Stepwise mutation of an antibody Fv against a DUF2190 domain-containing protein

Target sequence: MFTIASRAIGAVEPFCYLPGGEGLVPGAAAALTGGKLTAATATTRPTHILIGPARPDGLYPAMPVLPTTVFETKANATVADTLVGSAVTLNEAGDGVTATTASGVFRILATDGQDGGGTVRGCFI

Starting Fv sequence: VH: EVQLVESGGGLVQPGGSLRLSCAASGFTFDDYYMHWVRQAPGKGLEWVAYILPFVGDTSYADSVKGRFTISADTSKNTAYLQMNSLRAEDTAVYYCARSPLSTQGTGEYWGQGTLVTVSS VL: DIQMTQSPSSLSASVGDRVTITCRASQSIYKKLAWYQQKPGKAPKLLIYSASKLQSGVPSRFSGSRSGTDFTLTISSLQPEDFATYYCQQNRFNTFTFGQGTKVEIK

This is the structural model for those sequences.
Amino acid sequence: MFTIASRAIGAVEPFCYLPGGEGLVPGAAAALTGGKLTAATATTRPTHILIGPARPDGLYPAMPVLPTTVFETKANATVADTLVGSAVTLNEAGDGVTATTASGVFRILATDGQDGGGTVRGCFI
Amino acid sequence: EVQLVESGGGLVQPGGSLRLSCAASGFTFDDYYMHWVRQAPGKGLEWVAYILPFVGDTSYADSVKGRFTISADTSKNTAYLQMNSLRAEDTAVYYCARSPLSTQGTGEYWGQGTLVTVSS
Amino acid sequence: DIQMTQSPSSLSASVGDRVTITCRASQSIYKKLAWYQQKPGKAPKLLIYSASKLQSGVPSRFSGSRSGTDFTLTISSLQPEDFATYYCQQNRFNTFTFGQGTKVEIK
């Protein structure tokens, strides 16, 4: 689950309501493609983070990803201190990260270094 | 060679304001954590704040939150600490320190410090 | 908030002694612990990072270890230049709390 850790802007983060496919999960990364949100894959550079389930009208509340927004999320593997500064891929669900750097989309800025996976902070791109 | 030079310390009355500067040379600090750490006379070290200039990520110790603001001007390789509503307990030597991304929070390079005295 | 309890607050030792300083974290910080040396009138100097990794240029007589939330700095054979105050610092994420320090004095 991607949550805001910090932002350059002190105002409340604006939300957009956007159409999306089925199975979009709150806290997961998504890309707006052709006017519709789709779930991010491991190497998708997301445009939005889902912040809730669809409304009855089928629109999802989604937060735009800014390059200065620092997110907190979970990793499914050890993110060692040596990976800080490198970009890692998203996990299969798009709601966390891996320790894989090939075609990474989430730059690690901090890690708790927990063996087997823990909490990381970073920014997209 | 890496150098950090603090300036802006001095004597100020309680409730006053002061701005500290940390001029960096020998590196560009876009991808480094910049910290302020203070030490009251005869006391231990107290972390005050950090900034990661690349994204503008900041954090503050509870003792200064709401009164102090850390900022950076990357075009000048300089970090700042704006200190408002100063109290006697803010009297300290203020150090600036650099941390690499990989060991955030660890002060690998330090300045020599600048003294702030808050006294009526 | 993470508190760091450092002990002892001071100790006296002779050149050649093995010196042990401890820090306990109030909650898990994993290996996010650094040790610093500070001499009077000087800025702190980083000795150990990530609980046990030696900073470049630091003598090998310094070592760090971790057991759960307990962290130890060891000086295997104290030298005259090692009389100083030592601080631990937790650096898990976005707040970076120091221990209160241990003054190592000549006996």

The site comprised strands bearing Ser6, Val70, Glu72, Leu109 to Thr111 and Thr119 to Arg121, helical Asp81 and Thr82, and loop residues including Val84 and Asp112 to Asp115. Antibody residues are marked VH or VL and numbered sequentially along each chain; unmarked residues belong to the target. Nothing was measured, and all structures and binding effects were computed. Each step was compared with the baseline, the best design up to that point.

Relative to the starting baseline, VL p.Tyr30Thr seemed in the model to strongly disfavor complex formation. The CDR-L1 tyrosine had rested against Asp112 and Gln114 and hydrogen-bonded to the latter. The variant could not be placed reliably, and threonine was probably too short to reach this loop.

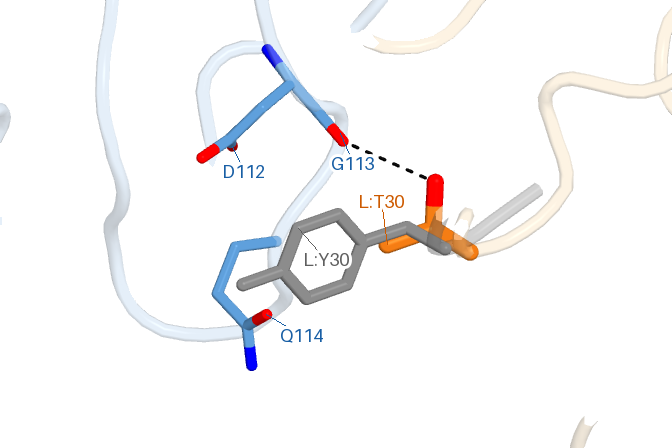
VL p.Tyr30Thr near Asp112, Gly113 and Gln114, with the old side chain gray, the new one orange and target residues blue. In every panel, a dashed line is a polar contact in that particular model; a bond that most other predictions lack is treated as absent in the text.

With VH p.Asp31Leu + p.Tyr50Arg + p.Asp57Tyr + p.Gln104Asn, affinity was expected to fall sharply. VH Asp31 had formed a salt bridge with Arg107, VH Asp57 had engaged Ser6 and Val70, and VH Gln104 had lain against Ala110; VH Tyr50 had no stable partner. Removing acids and adding arginine near target arginines may have been unfavorable, but no dependable structure emerged and no mutation could be singled out.

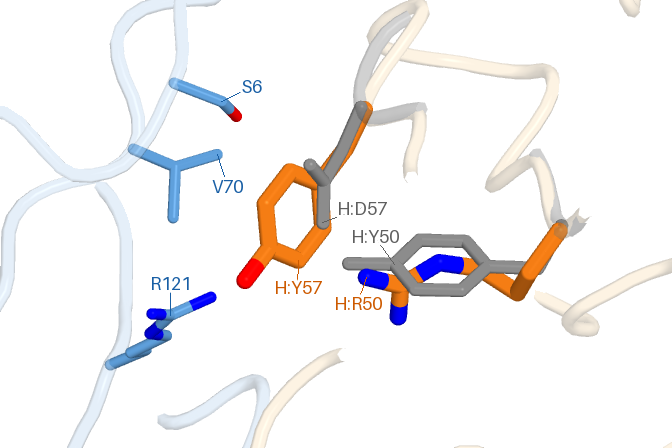
VH p.Asp57Tyr and p.Tyr50Arg, overlaid on the baseline pose, near Ser6, Val70 and Arg121.

Following VH p.Leu52Val + p.Val55Met + p.Ser102Glu + VL p.Tyr30Ser, predicted binding was severely impaired. VH Leu52 and VH Val55 had covered Leu109, the valine also reaching Thr68 and Val70, while VH Ser102 had adjoined Asp81. The variant's orientation was uncertain. Glutamate beside an aspartate and loss of the VL Tyr30 ring were both plausible liabilities.

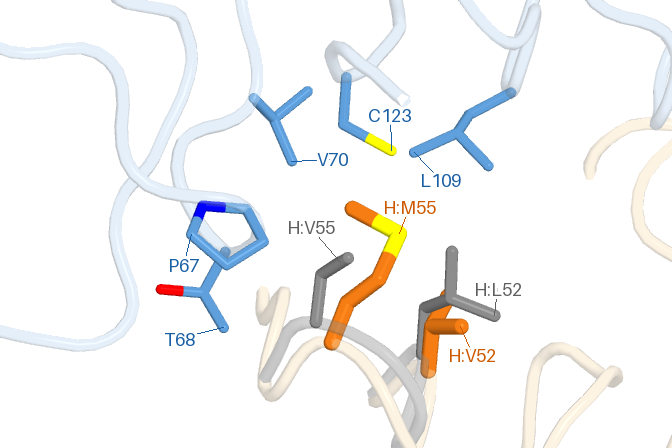
VH p.Val55Met and p.Leu52Val, overlaid on the baseline pose, near Thr68, Val70 and Leu109.

For VH p.Leu101Val + p.Gln104Trp + VL p.Phe93Asn + p.Asn94Gln, computed binding deteriorated greatly. In CDR-L3, VL Phe93 had spanned Ala110 to Asp112, Thr119 and Arg121, and VL Asn94 had met Arg121. In CDR-H3, VH Gln104 had contacted Ala110, whereas VH Leu101 was peripheral. No convincing complex was obtained; polar asparagine may have been a poor substitute for the ring, although its effect was not isolated.

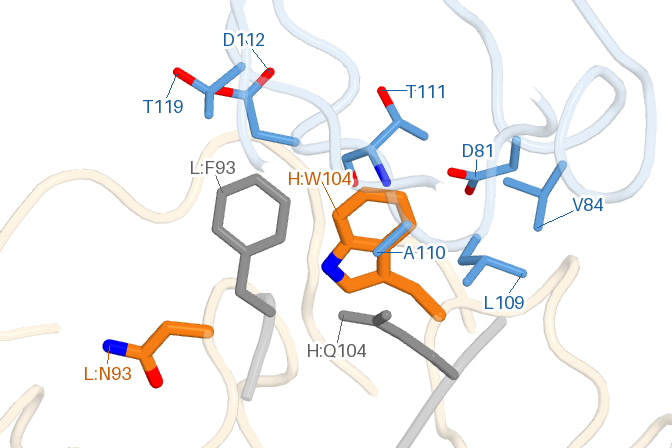
VL p.Phe93Asn and VH p.Gln104Trp, overlaid on the baseline pose, near Ala110, Thr111, Asp112 and Thr119.

Relative to the baseline, VH p.Val55Leu appeared to disfavor the modelled complex. The CDR-H2 valine had nestled among Thr68, Val70 and Leu109. Leucine gave no trustworthy placement, but this result, like the earlier set containing methionine, was consistent with limited room for a longer side chain.

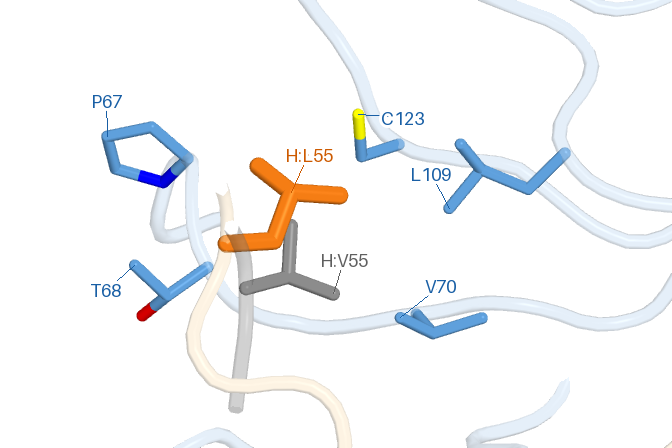
VH p.Val55Leu near Thr68, Val70 and Leu109.

With VH p.Leu101Ile, affinity was predicted to decrease steeply. The leucine had only grazed Val84, Gly85, Arg107 and Leu109, and the variant's position was unresolved, so contacts did not explain the loss. Branching next to the backbone, shared with the valine tried earlier, might have disturbed CDR-H3.

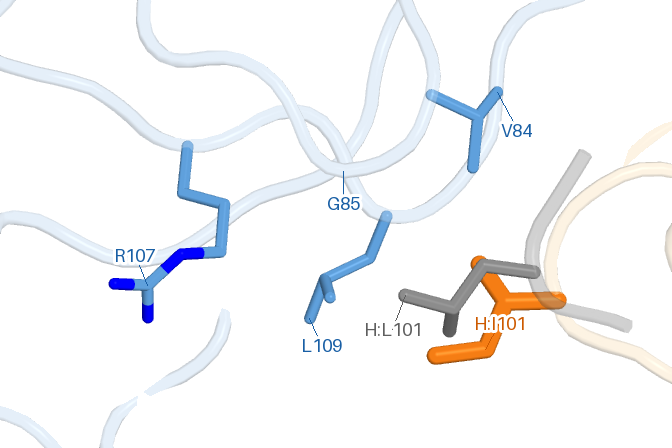
VH p.Leu101Ile near Val84, Gly85, Arg107 and Leu109.

Following VH p.Asp57Asn, the complex showed weaker predicted binding. The CDR-H2 aspartate had hydrogen-bonded to Ser6 and leaned on Val70. Asparagine has nearly the same shape, which suggested that the charge mattered, although no reliable structure was available to support this.

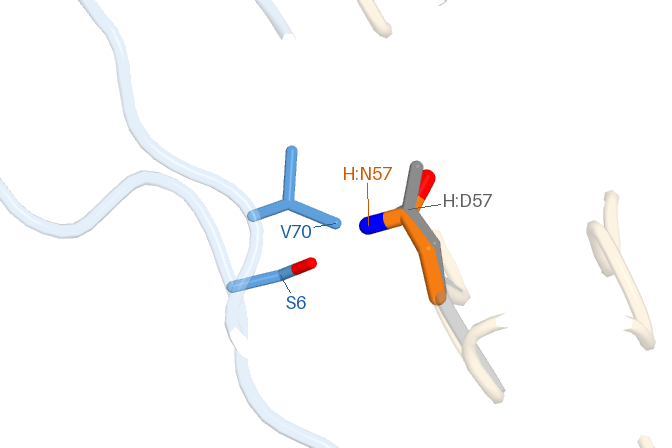
VH p.Asp57Asn, overlaid on the baseline pose, near Ser6 and Val70.

For VL p.Arg92Lys, computed binding improved, and the variant became the baseline. Both basic side chains merely brushed Asp112 from CDR-L3, and VH Gln104 lost its contact with Ala110. The contacts offered no clear reason for the gain.

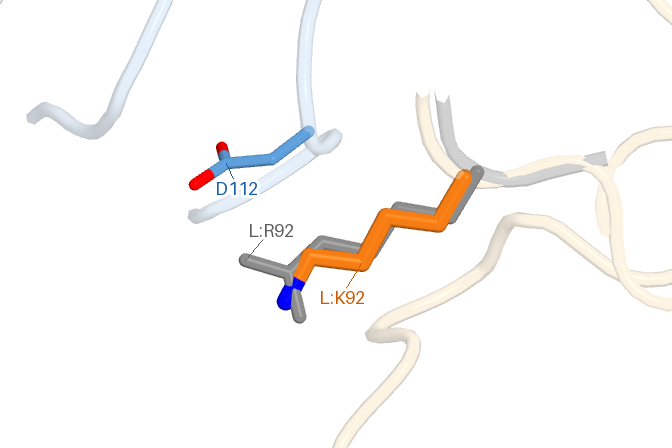
VL p.Arg92Lys near Asp112.

Against this baseline, VL p.Lys32Thr was predicted to strongly disfavor association. The CDR-L1 lysine had made a salt bridge with Asp81, hydrogen-bonded to the backbone and side chain of Thr111, and lain along Asp112. The variant found no well-defined orientation, presumably because short, neutral threonine could not bridge these acidic residues.

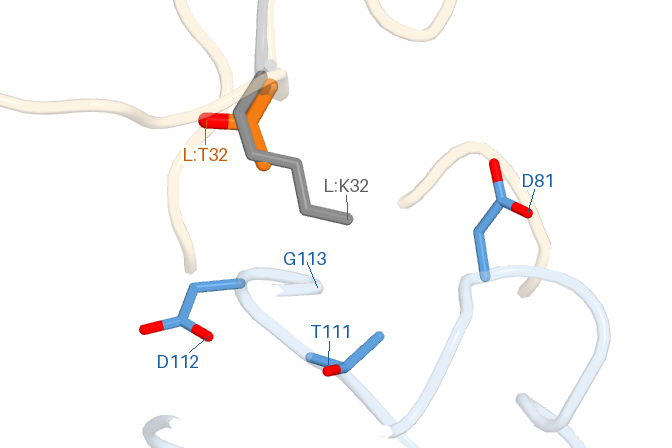
VL p.Lys32Thr near Asp81, Thr111 and Asp112.

With VH p.Asp57Asn, now on the VL Lys92 background, expected affinity again decreased. Asparagine retained the Ser6 hydrogen bond and the Val70 contact. VH Leu101 gained contact with Val84, and VH Gln104 with Ala110 and the Thr111 backbone, while VH Val55 left Val70 and VL Asn94 left Arg121. The preserved local contacts again pointed to charge, perhaps an attraction to nearby Arg121.

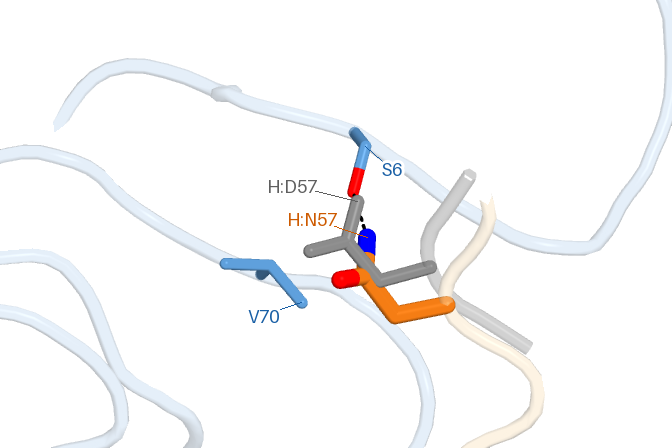
VH p.Asp57Asn near Ser6 and Val70.

Following VH p.Asp57Ser + p.Thr58Ser + p.Ser102Pro + VL p.Tyr30Trp, modelled binding was greatly impaired, with no credible placement. VH Thr58 had only skimmed Ser6, but the set also removed the VH Asp57 charge, put rigid proline beside Asp81, and replaced the tyrosine that had lined Asp112 to Gln114. These effects could not be separated.

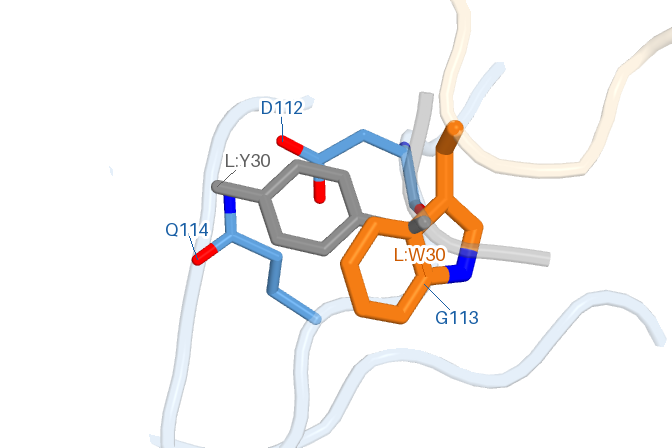
VL p.Tyr30Trp near Asp112, Gly113 and Gln114.

For VH p.Leu52Ile + p.Leu101Ile + VL p.Lys31Leu + p.Lys32Arg, predicted binding deteriorated sharply, and the geometry was uncertain. VH Leu52 had contacted Leu109, VL Lys31 had formed a salt bridge with Asp115 that leucine cannot make, and VL Lys32 had paired with Asp81. Because VH p.Leu101Ile had been very unfavorable alone, the result said little about the other mutations.

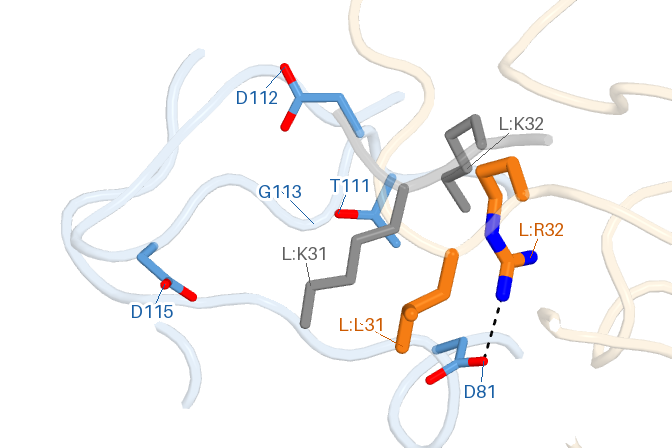
VL p.Lys32Arg and p.Lys31Leu near Asp81, Thr111, Asp112 and Asp115.

Relative to the baseline, VH p.Tyr50Phe + p.Ser102Arg + VL p.Phe93Leu + p.Asn94Ser seemed to favor the computed complex, and all were carried forward. VL Ser94 hydrogen-bonded to Glu72 and Arg121, where asparagine had simply rested on Arg121. VL Leu93 kept Ala110, Thr111 and Thr119 but released Asp112 and Arg121. VH Arg102 extended the serine's Asp81 contact to Thr82, bringing positive charge near the acid, and VH Phe50 lightly touched Arg121.

Elsewhere, VH Asp57 gained a salt bridge with Arg121, while the VH Asp31 salt bridge to Arg107, the VL Ser50 hydrogen bond to Asp81 and the VH Val55 contact with Val70 disappeared. Better polar pairing around Arg121 may have outweighed these losses, though no individual mutation could be credited.

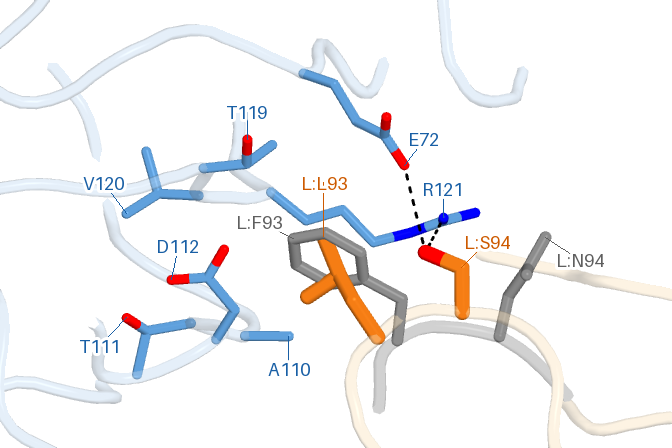
VL p.Phe93Leu and p.Asn94Ser near Glu72, Ala110, Thr111, Thr119 and Arg121.

With VH p.Tyr33Trp, affinity was expected to increase, and this mutation was also retained. The CDR-H1 tyrosine had hydrogen-bonded to the Leu109 backbone; tryptophan instead packed against that residue, and VH Phe50 settled onto Arg121. Broader nonpolar coverage was apparently worth more than the hydrogen bond.

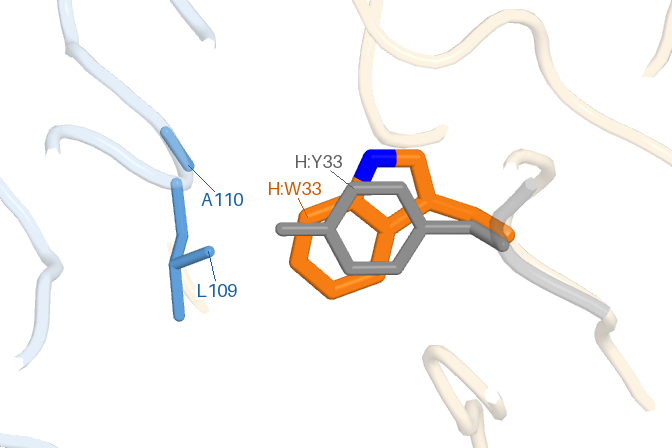
VH p.Tyr33Trp near Leu109 and Ala110.

Following VL p.Ser94Val, the complex showed impaired predicted binding. Valine still touched Arg121 but lacked the hydroxyl that had bonded to it and to Glu72. VH Trp33 lost Leu109, VH Phe50 lost Arg121, and the VH Thr58 backbone lost its hydrogen bond to Arg121. New contacts of VH Leu52 with Leu109 and VH Val55 with Val70 did not appear to compensate.

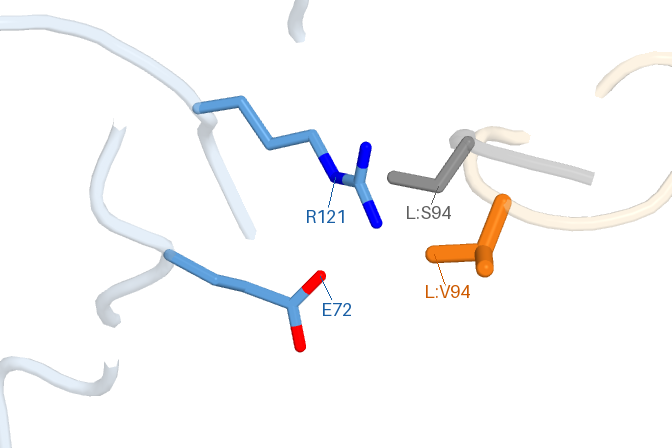
VL p.Ser94Val near Glu72 and Arg121.

The best design carried VH p.Tyr33Trp + p.Tyr50Phe + p.Ser102Arg + VL p.Arg92Lys + p.Phe93Leu + p.Asn94Ser. It was predicted to bind far better than the starting Fv, with moderate confidence in the interface.

Final Fv sequence: VH: EVQLVESGGGLVQPGGSLRLSCAASGFTFDDYWMHWVRQAPGKGLEWVAFILPFVGDTSYADSVKGRFTISADTSKNTAYLQMNSLRAEDTAVYYCARSPLRTQGTGEYWGQGTLVTVSS VL: DIQMTQSPSSLSASVGDRVTITCRASQSIYKKLAWYQQKPGKAPKLLIYSASKLQSGVPSRFSGSRSGTDFTLTISSLQPEDFATYYCQQNKLSTFTFGQGTKVEIK

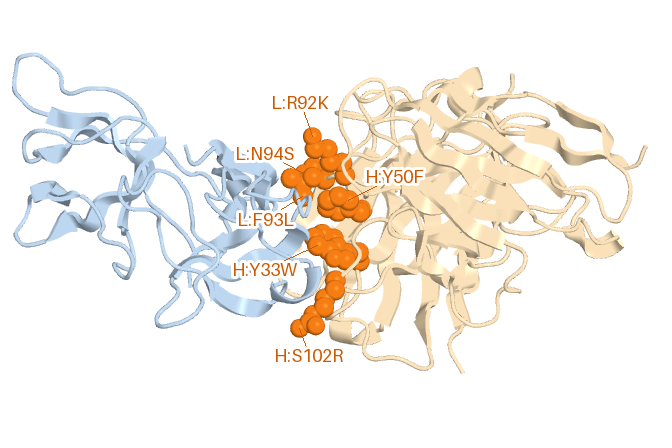
The whole final complex, with the target pale blue, the Fv pale orange and side chains differing from the start as orange spheres.

Overall, the predictions favored nonpolar cover of Leu109 by tryptophan at VH 33 and compact valine at VH 55, with leucine at VH 101 against Val84. Around Arg121, they favored aspartate at VH 57 and a small hydroxyl side chain at VL 94 that also reached Glu72. The acidic region of Asp81 and Asp112 to Asp115 suited lysines at VL 32 and VL 92, together with tyrosine at VL 30. Phenylalanine at VH 50, arginine at VH 102 and leucine at VL 93 were supported only as part of a set. The predictions argued against shortening VL Tyr30 or VL Lys32, neutralizing VH Asp57, lengthening VH Val55, placing a β-branched residue at VH 101, or making VL 94 nonpolar.